Design review of a nanobody against ribonuclease VapC

The target is the bacterial ribonuclease VapC: MVAADGSRRCDRVPRLKYLLDTHAFVWAAAEDDRLSAKAARVIATTAWEQLAISDVTLQEIGLLVHSRRLRLAGSPGTVLRPLLEFLTVLPITLDIAFTAPSLPLAHGDQFDRIIAATAKVHRLVLVSKDANIAEAGIVETLW

The starting nanobody, numbered sequentially along its chain, is: EVQLVESGGGVVQPGGSLRLSCVASRITDIPGNRAWYRQTPGNQRDWLATITPKSRTYYADSVKGRFTVSRDNAKNTVYLQMNSLRPEDTALYYCRDQATSYWGQGTLVTVSS

Predicted complex (target, then binder):
């Protein structure tokens, strides 16, 4: 397609910018001090249409609450659903499923691999505290 | 559905102060960030400040130090205190709730020399 004709047309489509990993999403929803000042500012000032989570994040939250590794300040419907109404939830796709196991993550569990792969495939900045993901150089990270 | 009503605008001299109010017409238990924007004719709305449900605040560089956002949860109201006003602060000021994405009618601030 003609580049001169397409540059302004590329700007007409809203673009996602950030993928929140599971802990970043939960800490943002709770306004938890474990969210870094930089991540908190980016999340608070970025248009909701430019923020996403992986659908695997929902499963991870369910497991963490069930195992009592995560406590919500109320029911999932009260705490999480309002944010989910406006955030994009990205599904696992064939490309993501095949990218995740190939990532050079020394200690990444399956959730970490899928989330990092989602950010890589969609070319998003991953909001994550995880130093292993940042050090691996798979995607741009922010903390 | 949350409706937001901005008020407190008016005419003020340079160096003066105004306090804007943003009142939700309905109480909702959906927590959302509340933000102030302003718009001059022919331009897009510029973000100014955001306050979170727990009263954390964030500011655009253009207003940091002069504007303060605050909230009164009992009144379901968010305020924008504007100090040291300049002619370039003349604009229509809007409040937005990030969870609902609705825009109000705005309140006009005119800083006249």
């Amino acid at each position: 397609m003609v580049a001169a004709d397409g540059s302004r047309r590329c700007d007409r489509v809203p673009r996602l910018k950030y993928l929140l990993d599971t802990h970043a999403f939960v800490w943002a929803a709770a306004e938890d001090d474990r969210l870094s000042a930089k991540a908190a500012r980016v999340i608070a000032t970025t248009a909701w249409e430019q923020l996403a989570i992986s659908d695997v994040t929902l499963q991870e939250i369910g497991l963490l609450v069930h195992s009592r590794r995560l406590r919500l300040a109320g029911s999932p419907g009260t705490v999480l659903r309002p944010l989910l109404e406006f955030l994009t939830v990205l599904p696992i796709t064939l490309d993501i499923a095949f990218t995740a196991p190939s990532l050079p993550l020394a200690h990444g569990d399956q959730f970490d691999r899928i989330i990092a792969a989602t950010a890589k495939v969609h070319r998003l900045v991953l909001v994550s505290k995880d130093a292993n993901i940042a050090e691996a150089g798979i995607v741009e990270t922010l903390w | 559905e949350v409706q937001l009503v901005e008020s407190g605008g008016g005419v003020v001299q340079p160096g003066g102060s105004l306090r804007l109010s943003c009142v939700a017409s309905r109480i909702t238990d959906i927590p959302g960030n509340r933000a102030w924007y302003r718009q001059t004719p022919g331009n897009q709305r510029d973000w100014l400040a955001t306050i979170t449900p727990k009263s954390r605040t964030y500011y655009a560089d253009s207003v940091k130090g002069r504007f303060t956002v605050s909230r009164d949860n009992a009144k379901n109201t968010v305020y924008l205190q504007m100090n040291s006003l300049r002619p370039e602060d003349t604009a229509l000021y809007y409040c937005r709730d990030q969870a609902t994405s609705y825009w109000g009618q705005g309140t006009l601030v005119t800083v006249s020399s």

Nothing here is measured in a lab: the structures are predicted, and each effect is judged by how the model rates the interface.

The first design makes the substitution S101G in the binder's CDR3 and scores above the starting sequence. Ser101 has no consistent partner on the target, and Gly101 only grazes target Glu49. The pose shifts, with the backbone of binder Tyr59 gaining a hydrogen bond to target Arg41 while binder Gln98 loses one to target Trp48. The benefit is probably indirect, with a flexible glycine letting the loop settle differently. This design becomes the baseline.

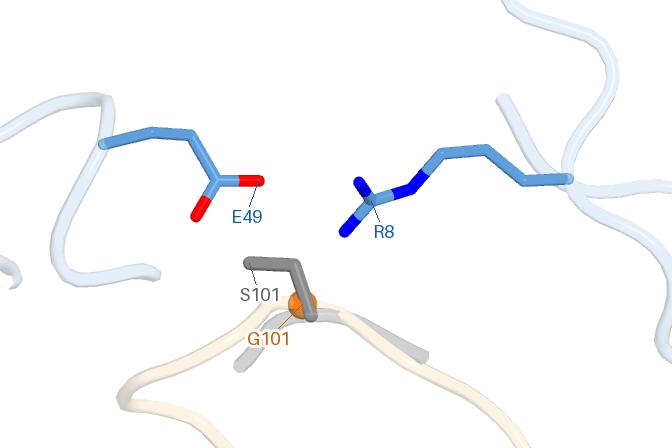
S101G near target Arg8 and Glu49, with the old binder laid onto the new pose, the old side chain gray, the new one orange and target residues blue. Dashes in these pictures mark polar contacts in a single prediction; only those that persist from model to model count as bonds in the text.

With Y58P, in CDR2, predicted binding is greatly reduced. In the baseline, Tyr58 lies against Ala40, Arg41 and Ala44 along a target helix, where the small alanines leave room for a broad ring. With proline, the model cannot place the binder reliably. Proline removes the ring and constrains the backbone, and this design alone cannot separate the two effects.

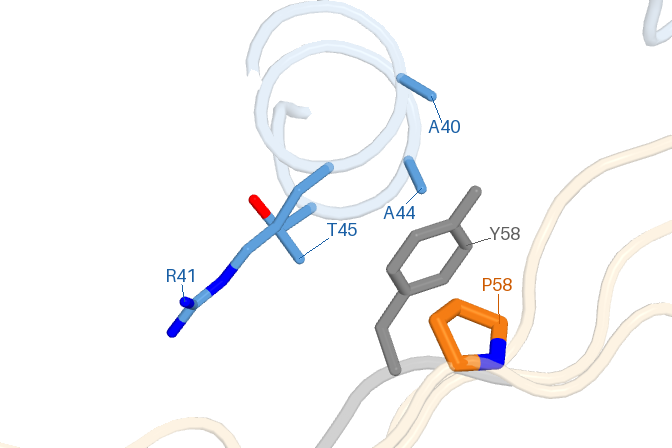
Y58P beside target Ala40, Arg41, Ala44 and Thr45.

Y58E puts glutamate at the same position and scores far below the baseline. A negative charge might seem a good partner for target Arg41, but no dependable pose emerges. The likely explanation is that a carboxylate cannot replace the tyrosine's packing over target Ala40 and Ala44, and is costly to bury against their methyl groups.

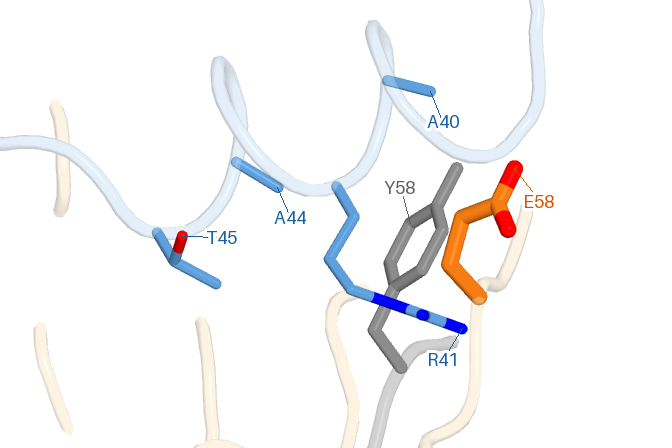
Y58E with target Ala40, Arg41, Ala44 and Thr45.

G101H, in CDR3, leaves predicted binding essentially unchanged. Where glycine only brushes target Glu49, histidine rests against target Phe86. The binder also shifts, and its Ile30 loses contact with target Pro82, so the gain and the loss may cancel. The baseline keeps Gly101.

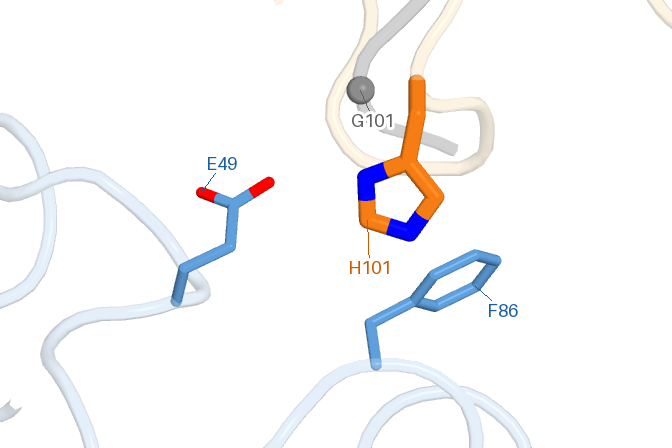
G101H near target Glu49 and Phe86, with the old binder superimposed on the new pose.

The CDR2 substitution T52I is predicted to weaken binding sharply. Thr52 both packs against and hydrogen-bonds to Glu31, in a target loop, whereas the isoleucine design has no reliable placement. Isoleucine keeps the branched shape of threonine but is larger and has no hydroxyl, which suggests that this acidic site needs a compact hydrogen-bond donor.

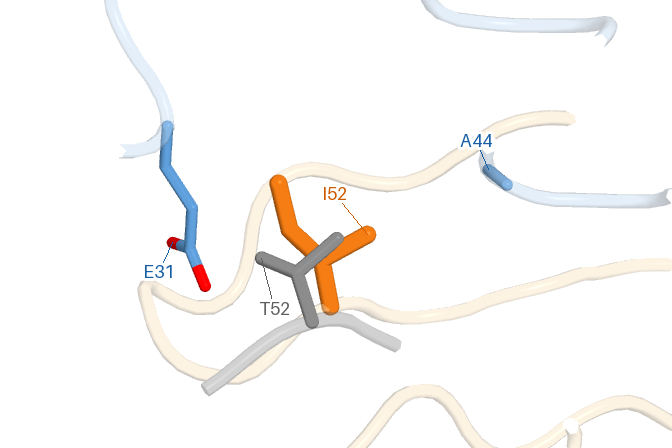
T52I with target Glu31 and Ala44.

T52G removes that side chain altogether, and the design scores far below the baseline. Again the model settles on no convincing pose. Extra bulk cannot be the problem with glycine, so the simplest reading of both substitutions is that the threonine's hydrogen bond and close fit to target Glu31 matter.

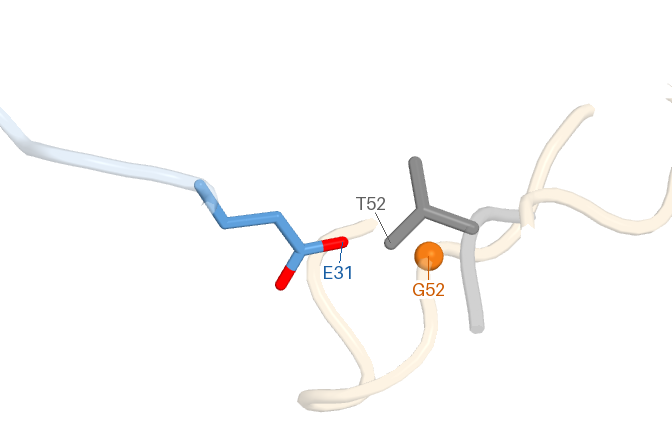
T52G beside target Glu31.

With glutamine in place of the CDR2 tyrosine, Y58Q, predicted binding is much weaker. The baseline's packing against target Ala40, Arg41 and Ala44 gives way to an uncertain pose. Glutamine is neutral and does not restrict the backbone as proline does, so the missing tyrosine ring looks like the common cause at this position.

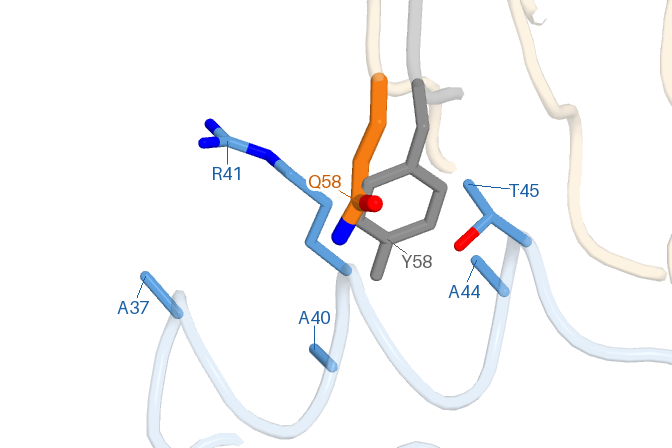
Y58Q with target Ala37, Ala40, Arg41, Ala44 and Thr45.

R96E reverses a charge in CDR3 and scores below the baseline. Arg96 forms a salt bridge with target Glu49, while Glu96 puts a negative charge close to that same carboxylate, and the pose moves. Trading attraction for repulsion plausibly accounts for the drop, and arginine stays.

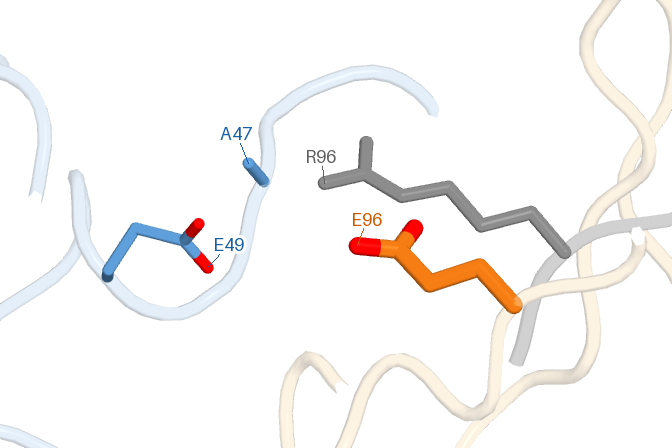
R96E near target Ala47 and Glu49.

N33P, in CDR1, is predicted to strengthen binding greatly. Asn33 hydrogen-bonds to the backbone of target Ala44. Pro33 gives up that bond and, in a shifted pose, sits against target Trp48. A proline ring pairs well with an aromatic face and also limits loop motion, and either property could contribute. The new baseline carries both S101G and N33P.

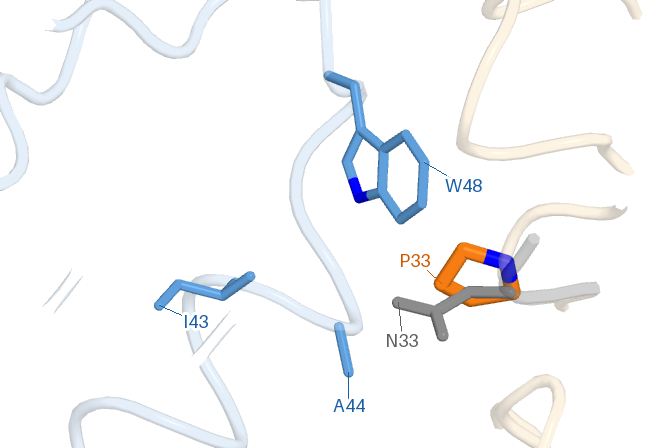
N33P with target Ile43, Ala44 and Trp48.

On this baseline, Y58R in CDR2 scores far lower. Tyr58 still covers target Ala40, Arg41 and Ala44, and the arginine design cannot be placed with confidence. Repulsion from target Arg41 may play a part, but acidic, neutral and basic replacements all fare badly, which points again to the loss of the ring.

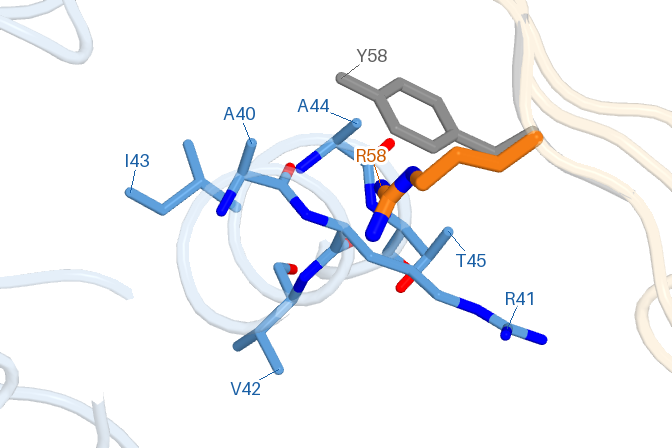
Y58R laid onto the earlier design's pose, with target Ala40, Arg41, Val42, Ile43, Ala44 and Thr45.

For P53G, also in CDR2, predicted binding is reduced. Pro53 makes only glancing contact with target Glu31, while Gly53 forms a backbone hydrogen bond to it, and binder Tyr102 gains packing against target Arg8. These added contacts do not explain the result. One possibility is that proline holds the loop in a shape that presents its neighbors to the target. Pro53 is retained.

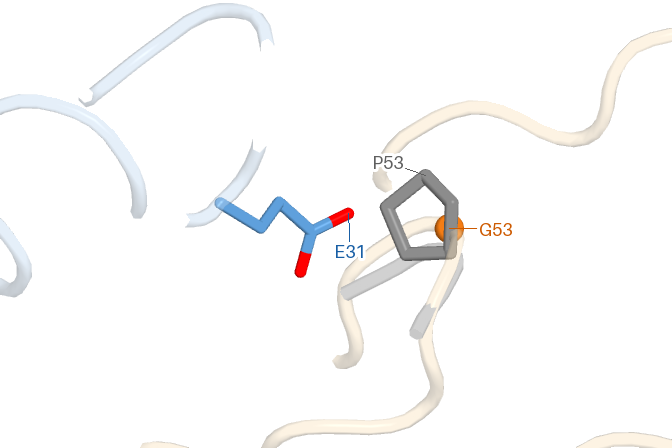
P53G beside target Glu31.

I30V shortens a CDR1 side chain, and the design scores about level with the baseline. Valine rests against target Pro82 just as isoleucine does, so the extra carbon appears unnecessary for this hydrophobic contact. The baseline keeps Ile30.

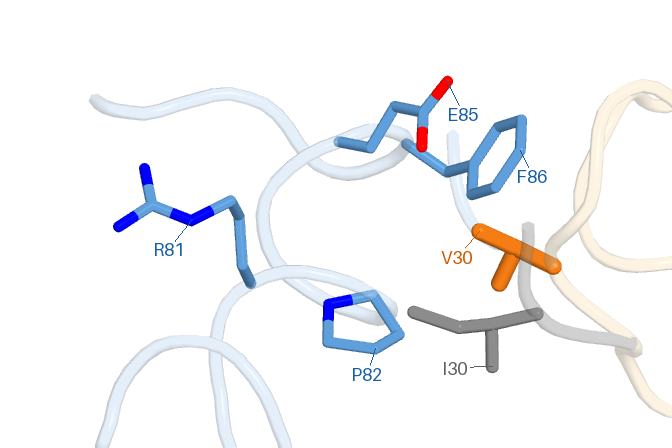
I30V with target Arg81, Pro82, Glu85 and Phe86.

P33V replaces the newly introduced CDR1 proline and is predicted to weaken binding. The packing against target Trp48 disappears, and valine only skims target Ala44. Elsewhere, binder Arg96 regains a salt bridge to target Glu49 that the current baseline lacks, but binder Gln98 loses its hydrogen bond to the backbone of target Thr45. A small hydrophobic side chain seems insufficient here without proline's ring shape or rigidity, and Pro33 stays.

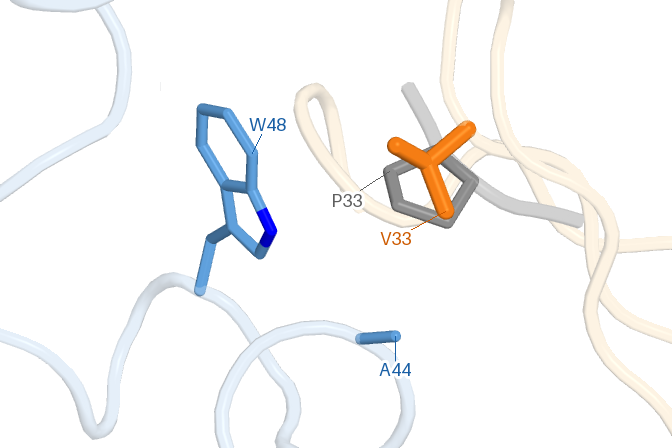
P33V near target Ala44 and Trp48.

After Y59T, in CDR2, predicted binding is about the same. Tyrosine and threonine both have only marginal contact with target Arg41. The hydrogen bond seen earlier from this position uses the backbone, which may be why this ring is dispensable while that of neighboring Tyr58 is not. The substitution is not carried forward.

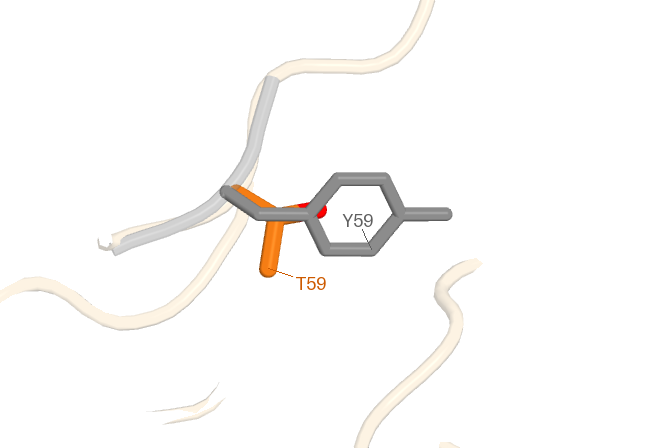
Y59T, with no target residue near enough to be drawn.

G32F adds an aromatic side chain to CDR1, and predicted binding is improved. Gly32 hardly reaches target Trp48, whereas Phe32 packs against both Trp48 and Phe86. Binder Tyr58 also extends its contact to target Thr45, and binder Arg96 pairs with target Glu49, although binder Thr50 loses its packing against target Ala44. Filling space beside two aromatic target residues is the likeliest source of the gain. G32F joins S101G and N33P in the baseline.

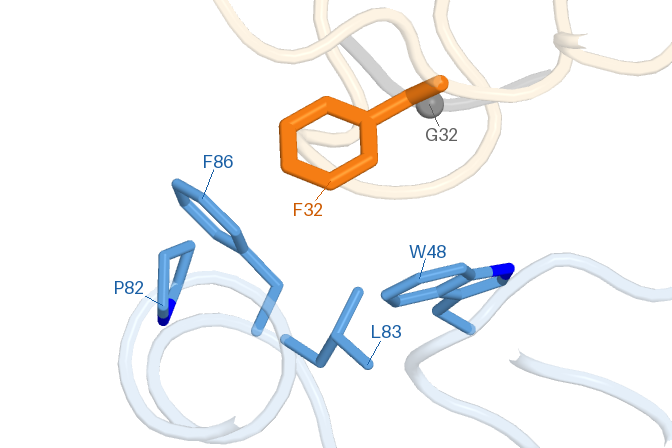
G32F with target Trp48, Pro82, Leu83 and Phe86.

The CDR3 substitution Q98R scores far below this baseline. Gln98 hydrogen-bonds to the backbone of target Thr45 and shares a backbone-to-backbone hydrogen bond with target Trp48. Arg98 instead bonds to the backbone of target Ile43 and Ala44 and leans on Trp48, while binder Ala99 loses its own contact with that tryptophan. The longer side chain seems to disturb a close fit between loop and target in a way that its new contacts do not repay.

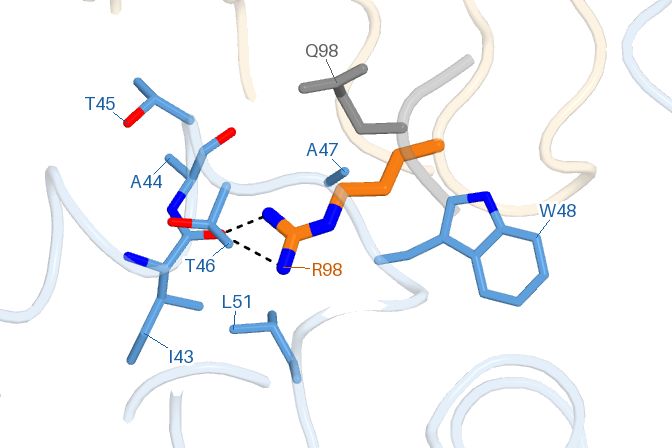
Q98R with target Ile43, Ala44, Thr45, Thr46, Ala47, Trp48 and Leu51.

A99S adds a hydroxyl at the adjacent CDR3 position, and predicted binding is much weaker. Ala99 nestles against target Trp48 and Phe86, but serine keeps only the Phe86 contact, and binder Pro33 comes away from Trp48 as well. New packing of binder Phe32 against target Leu83 and of binder Thr50 against target Ala44 does not compensate. A polar group is probably a poor fit between these aromatic rings, and Ala99 stays.

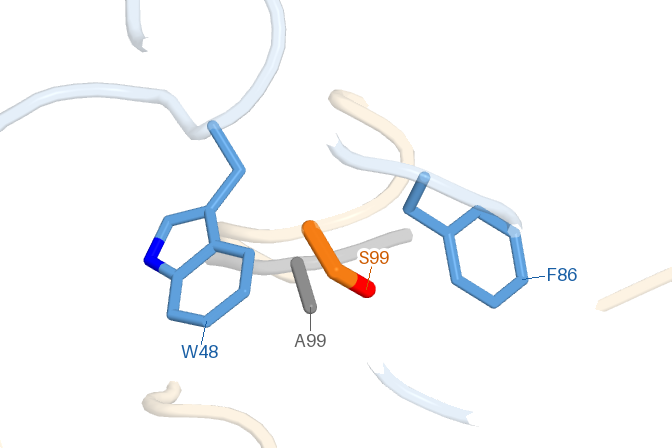
A99S beside target Trp48 and Phe86.

The best design overall combines G32F, N33P and S101G. It scores far above the starting nanobody and has a confidently predicted interface. Its sequence is: EVQLVESGGGVVQPGGSLRLSCVASRITDIPFPRAWYRQTPGNQRDWLATITPKSRTYYADSVKGRFTVSRDNAKNTVYLQMNSLRPEDTALYYCRDQATGYWGQGTLVTVSS

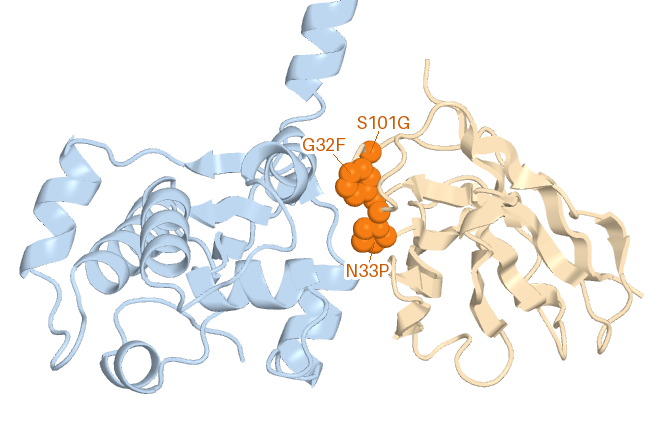
The whole final complex, with the target pale blue, the binder pale orange and the side chains that differ from the start shown as orange spheres.

The predictions favor a binder that covers the target's Trp48 and Phe86 with well-fitted nonpolar groups: an aromatic ring at binder position 32, proline at 33 and a small alanine at 99. Contact with Trp48 appears especially valuable, since P33V, Q98R and A99S each lose an existing contact there and each scores lower despite gains elsewhere. Beside this patch, they favor glutamine at 98, bonded to the target backbone at Thr45 and Trp48, and a positive side chain at 96 facing target Glu49.

In CDR2, the predictions favor keeping Tyr58 across the target helix at Ala40, Arg41, Ala44 and Thr45, though other aromatic residues are untested there. The acidic target loop is matched by polar partners. Binder Thr52 hydrogen-bonds to target Glu31, with Pro53 probably supporting the binder's loop shape. Binder Lys54 and Arg56 also engage Glu31, and Arg56 forms a salt bridge with target Asp33, but neither is tested by substitution.

There is more latitude at binder positions 30 and 59, which accept valine and threonine respectively, and at 101, where glycine scores above serine and histidine does about as well as glycine. The changes that the predictions argue against are replacing Tyr58 with a nonaromatic residue, removing the hydroxyl at 52, giving up proline at 33 or 53, placing an acid at 96 or arginine at 98, and adding polarity at 99.